Student: The target is a polymerase nucleotidyl transferase domain-containing protein from Paenibacillus.

Target sequence: MRSLKVADITTLSNNEKQAIILLKERLEQNFKLVKLIMFGSKARGDHNEHSDVDLMVLVEDPKTTEIREKLSELQFDVIMEQDAPLMSTIENYKNWLEEKDISLPFKDNIESEGVEIEI

Starting minibinder: NRERRRRYEELEEEVREERKEVKKKIKEIKKDGPLNEEELAKLKELKELFLALFEIKRELSYAPYDQ

Modelled complex:
């Protein structure tokens, strides 16, 4: 899986780049962020003008209803402020590595097509 | 199969358009400056709708991989 700085991701618009940078900052302030992975059509390059920016947020924090709700709040604020179509999902990094409560076809797809965003 | 994938794509498009409309309504409410109590209540309702549509879109994205 490639690792790129946001500025080097050519499938993203300026608004989308700014939104990811802002989201990353807020994730770092609120979670123990380990990895941020872009996947889906923006990572594959087969996107269209309506495509979301799909992100996998891997954190050391336990996956709870509280952290899912917190992600949703942070993401909503960034979407409105930056006018960007973010679609983020959060998972516990240890569970991700150990494949505990993780859909294996979903994980395999992200690992195959994903672009890790340099933290 | 192809028909199932096509139905997911149609649902994703419908959800995307609805999120776009909800986002537009949110921006219109905020456009006019400080909000009264009625506008704050409506904004809360629209935010909750946006987040619900977000969750539906996320579930549709996972549906092809669901086991």
């Amino acid at each position: 899986m490639r690792s790129l700085k946001v500025a080097d991701i050519t499938t993203l618009s300026n608004n989308e780049k700014q939104a990811i940078i802002l989201l990353k900052e807020r994730l770092e302030q609120n979670f123990k962020l380990v990895k941020l992975i872009m996947f889906g059509s923006k990572a594959r390059g087969d996107h269209n003008e309506h495509s979301d920016v799909d992100l996998m947020v891997l954190v050391e924090d336990p996956k709870t209803t509280e952290i899912r709700e917190k992600l949703s709040e942070l993401q909503f604020d960034v979407i409105m402020e930056q006018d960007a179509p973010l679609m983020s999902t959060i998972e516990n990094y240890k569970n991700w590595l150990e494949e505990k409560d993780i859909s294996l076809p979903f994980k395999d797809n992200i690992e195959s097509e994903g672009v890790e965003i340099e933290i | 199969n192809r028909e199932r994938r096509r139905r997911y794509e149609e649902l994703e498009e419908e959800v995307r358009e609805e999120r776009k409309e909800v986002k537009k309504k949110i921006k219109e409410i905020k456009k006019d400056g400080p909000l009264n109590e009625e506008e704050l209540a409506k904004l809360k309702e629209l935010k909750e709708l946006f987040l619900a549509l977000f969750e539906i879109k996320r579930e549709l994205s996972y549906a092809p991989y669901d086991q």

Tutor: All structures and outcomes here are a model's predictions, plausible but unverified by experiment.

Student: Is K47F predicted to improve on the starting binder?

Tutor: No, it is a step backward. K47, on the binder's second helix, forms a salt bridge with target E73 and rests against target F76. With phenylalanine, the binder cannot be placed reliably. The lost charge pairing may be why.

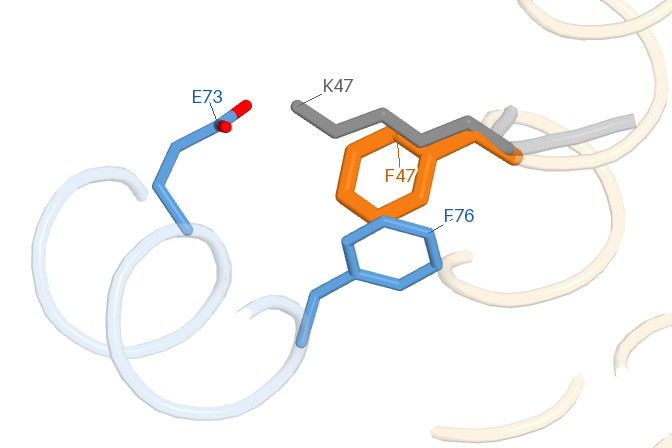
K47F laid onto the earlier pose, with the old side chain gray, the new one orange, and target E73 and F76 blue. Here and below, any dashes link polar atoms that lie close in one sampled model; the text goes by what most predictions agree on, which may be fewer bonds.

Student: Does Y62W cost any binding?

Tutor: No, predicted binding holds. Either ring at this second-helix position lies against target F106, so the larger one seems to add nothing. Ties and losses leave the parent sequence as it is.

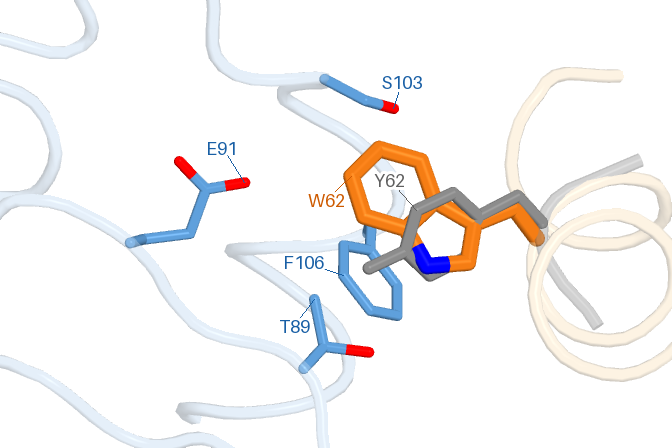
Y62W with target T89, E91, S103 and F106.

Student: What happens to binding with D66S?

Tutor: It is expected to stay put. Neither side chain in this binder loop touches the target consistently. Binder L51 loses touch with target S72, at no apparent cost.

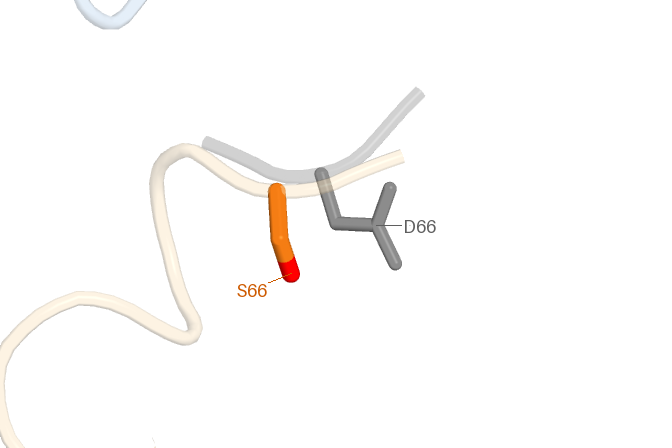
D66S, with no target residue near enough to draw.

Student: Rate R16E: helps, hurts, or neutral?

Tutor: Neutral, by prediction. R16, on the binder's first helix, leans on target H50 and hydrogen-bonds to its backbone. Glutamate gives that up and puts negative charge near target D52. That looks unfavorable, so the contacts don't explain the tie.

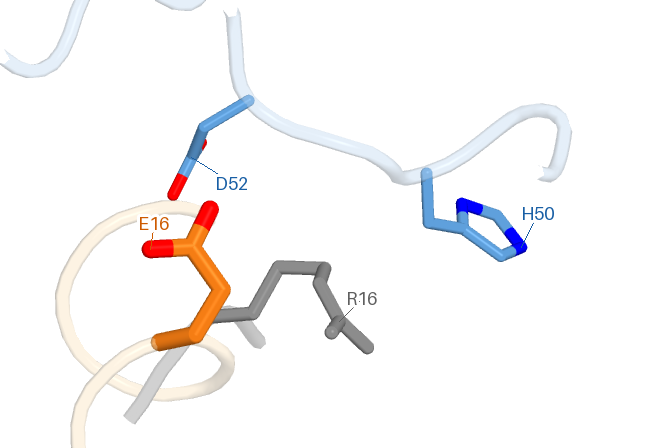
R16E with target H50 and D52.

Student: True or false: L51Y/F54K strengthens binding.

Tutor: False; modelled binding weakens. On the parent's second helix, L51 touches target S72 and F76, and F54 touches target Q75 and M87. The new design has no dependable placement. Tyrosine may crowd its site, or lysine's charge may be costly to bury, but the two cannot be separated.

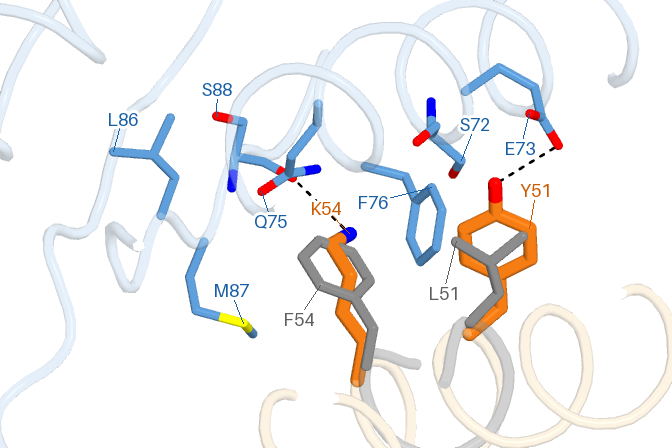
L51Y/F54K with target S72, Q75, F76 and M87.

Student: What does F54L do to affinity?

Tutor: It raises predicted affinity. Leucine keeps the contact with target M87 and drops the one with Q75, while binder K57 loses its salt bridge to target D52. Those losses don't explain a gain; perhaps an aliphatic chain fits better than a rigid ring. F54L enters the parent sequence.

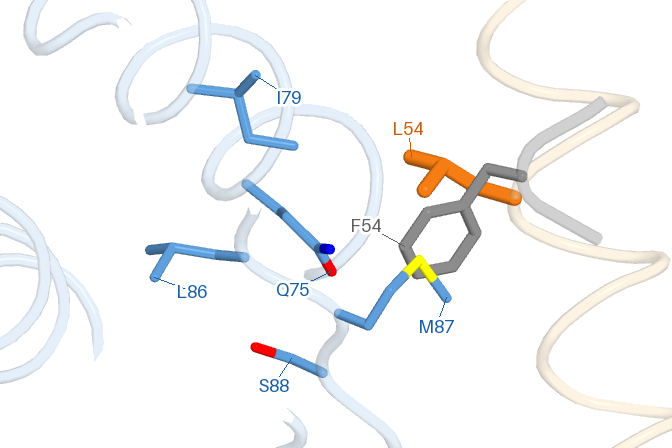
F54L with target Q75, I79 and M87.

Student: Is F50Y an improvement on that parent?

Tutor: No, the prediction is roughly equal. Both rings sit on the target's hydrophobic patch of F76, I79 and M80, and the added hydroxyl finds no evident partner.

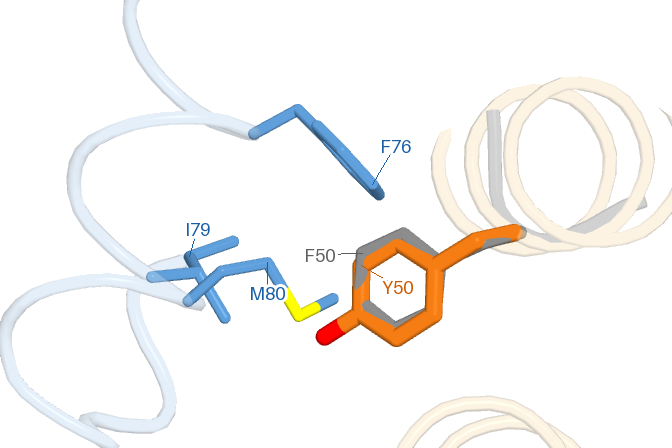
F50Y with target F76, I79 and M80.

Student: Does I26D/Y62R cost us anything?

Tutor: Yes, predicted binding drops. Binder I26 reaches from the first helix to target F76 and M80, a greasy surface that aspartate fails to engage. Binder Y62 touches target T89 and F106 and hydrogen-bonds to E91 in this parent; arginine keeps only F106. Either change could be responsible.

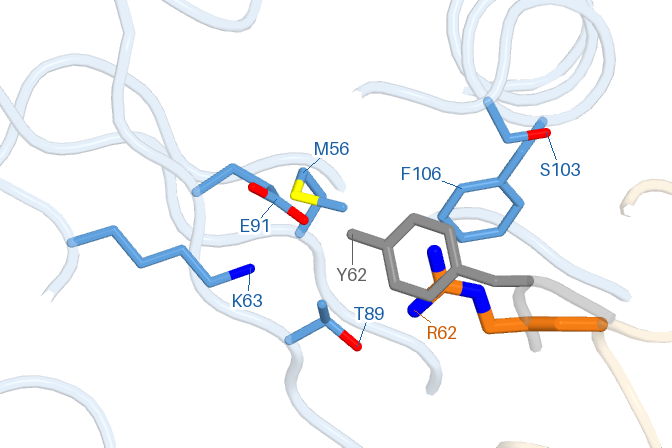
Y62R with target T89, E91 and F106.

Student: How does binding respond to K20F?

Tutor: It likely stays put, the model predicts. Binder K20 hydrogen-bonds to target H50, whereas phenylalanine makes no lasting contact, suggesting that bond is dispensable.

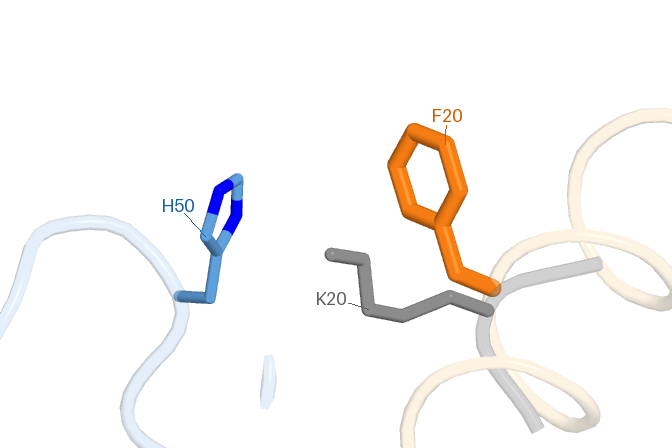
K20F with target H50.

Student: Does K47F/K57R help, hurt, or neither?

Tutor: It hurts predicted binding badly. In the parent, binder K47 pairs with target E73, and binder K57 pairs with target D54 while lying against M87. No reliable bound arrangement emerges after the changes. K47F is already harmful alone, though in an earlier parent, so arginine's share is uncertain.

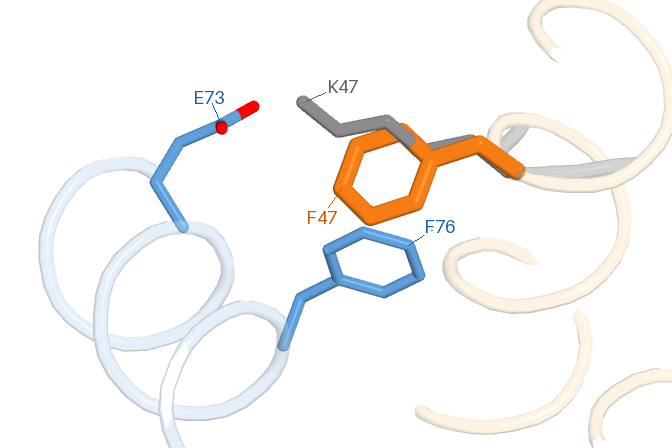
K47F laid onto the parent's pose, with target E73 and F76.

Student: True or false: R19E/S61P tightens binding.

Tutor: False; it is computed to weaken. Binder R19 loses its salt bridge to target D52 and its contact with M87, and binder position 61 loses target F106. Glutamate may be repelled by the acidic target loop, and proline may distort the second helix; neither is tested alone.

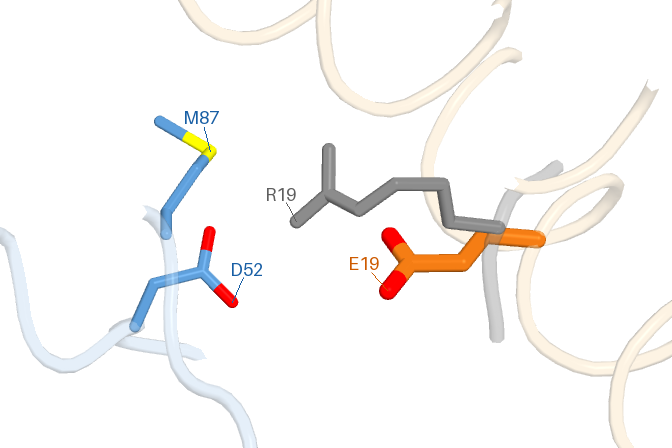
R19E with target D52 and M87.

Student: What does K20D/L51M do to affinity?

Tutor: It leaves predicted affinity alone. Aspartate gives up the hydrogen bond to target H50, again with no evident penalty. Methionine stays against target S72 but trades F76 for E73, and binder L54 picks up target Q75.

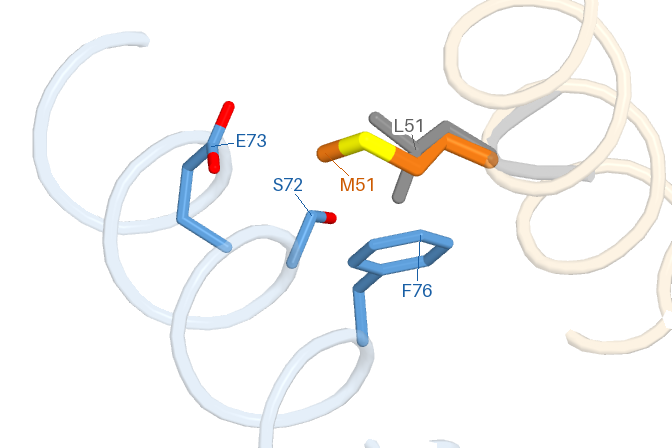
L51M with target S72, E73 and F76.

Student: Is N1S/R16E predicted to beat the parent sequence?

Tutor: No, it falls behind. Binder position 1 has no lasting target contact either way. Binder R16 only grazes target H50 and D52 here, and glutamate again brings like charge near D52. Binder K57 also switches from target D54 to D52, and binder Y62 loses its bond to target E91. Since R16E alone is neutral in the starting binder, any repulsion penalty seems to depend on context, and N1S cannot be ruled out.

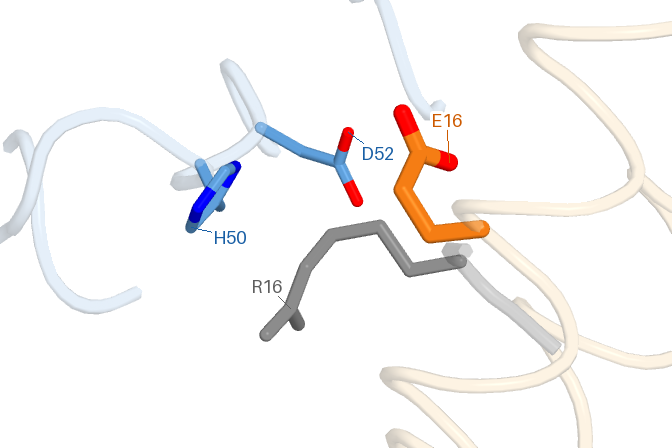
R16E with target H50 and D52.

Student: Is there a cost to L51F/Y62F?

Tutor: Yes, binding is lost in the model. Binder F51 keeps leucine's contacts and adds target E73. Binder F62 keeps target F106 but loses T89 and, lacking a hydroxyl, the hydrogen bond to E91. That bond may matter, though extra bulk at 51 could also be responsible.

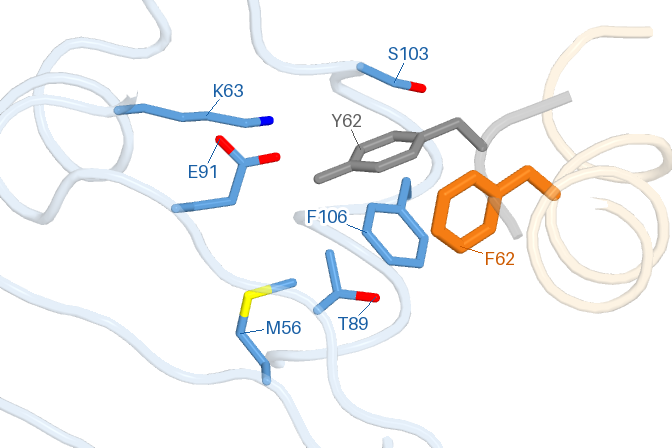
Y62F with target T89, E91 and F106.

Student: What happens to binding with R58E?

Tutor: It is expected to go up. On the binder's second helix, R58 hydrogen-bonds to target S72, Q75 and the S88 backbone. Glutamate instead forms a salt bridge with target R68, nestles against M87 and T89, and hydrogen-bonds to T89. A negative charge plausibly suits the neighborhood of that target arginine better. R58E joins F54L in the parent sequence.

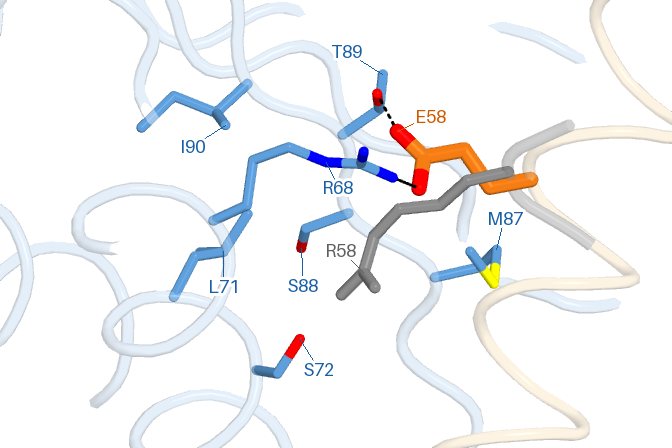
R58E with target R68, S72, M87, S88 and T89.

Student: Rate L54M/S61L: helps, hurts, or neutral?

Tutor: Helps, according to the prediction. Binder L54 touches only target Q75 in this parent, while flexible methionine also reaches I79 and M87. Binder S61 just brushes target F106, whereas leucine settles against F39, M87 and T89. Fuller hydrophobic coverage probably explains the gain, though neither change can take sole credit. Both are carried forward.

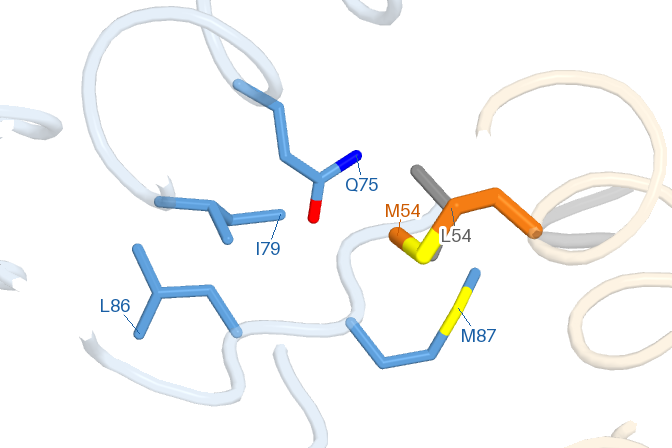
L54M with target Q75, I79, L86 and M87.

Student: True or false: L61K strengthens binding.

Tutor: False; predicted binding gets far weaker. Lysine gains a salt bridge with target D54 but abandons leucine's contacts with target F39, M87 and T89. Nearby, binder Y62 and Y65 lose hydrogen bonds to target T89 and S103, respectively. The charge pair apparently cannot replace the nonpolar fit.

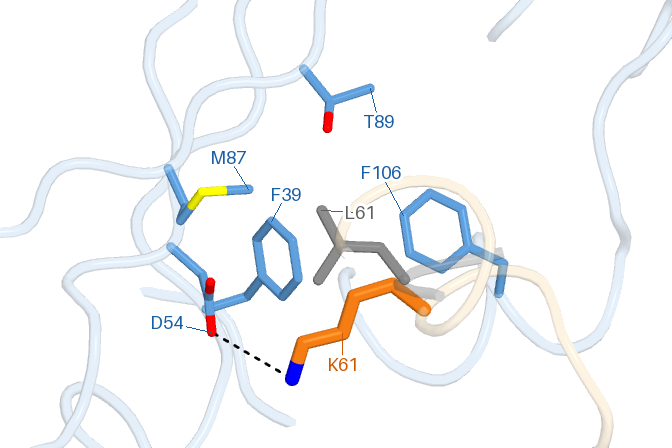
L61K with target F39, D54, M87, T89 and F106.

Student: Which design is best overall?

Tutor: The one carrying F54M/R58E/S61L, which is predicted to bind far better than the start.

Final sequence: NRERRRRYEELEEEVREERKEVKKKIKEIKKDGPLNEEELAKLKELKELFLALMEIKEELLYAPYDQ

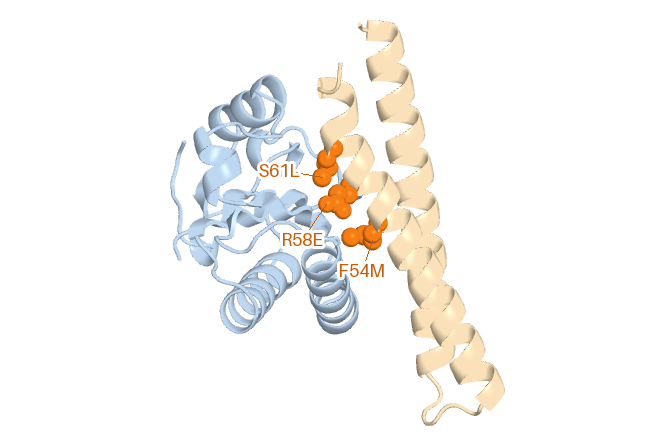
The final complex, with the target pale blue, the binder pale orange, and the F54M/R58E/S61L side chains as orange spheres.

Student: What does this target want from a binder?

Tutor: The predictions favor a hydrophobic center. Binder I26, F50 and L51 gather around target F76, while binder M54 and L61 flank target M87. Aliphatic side chains appear to suit 54 and 61. Glutamate is preferred to arginine at binder 58; its hydrogen bond to target T89 persists in the final model, although its salt bridge to R68 does not. Aromatic binder Y62 and Y65 cover target F106 and add hydrogen bonds.

Around that center, the models favor positive binder residues facing target acids: R19 with D52, K57 with D52 and D54, K23 and K27 with D83, and K47 with E73. Some of these pairings rest on contacts alone. Binder positions 20 and 66 tolerate the changes tried, and tyrosine at 50 or tryptophan at 62 brings no gain.

The predictions argue most directly against lysine at binder 61 and phenylalanine at 47. Paired changes suggest, less firmly, avoiding charge at 26 or 54, acids at 16 or 19, aromatic rings at 51, proline at 61, and arginine or phenylalanine at 62.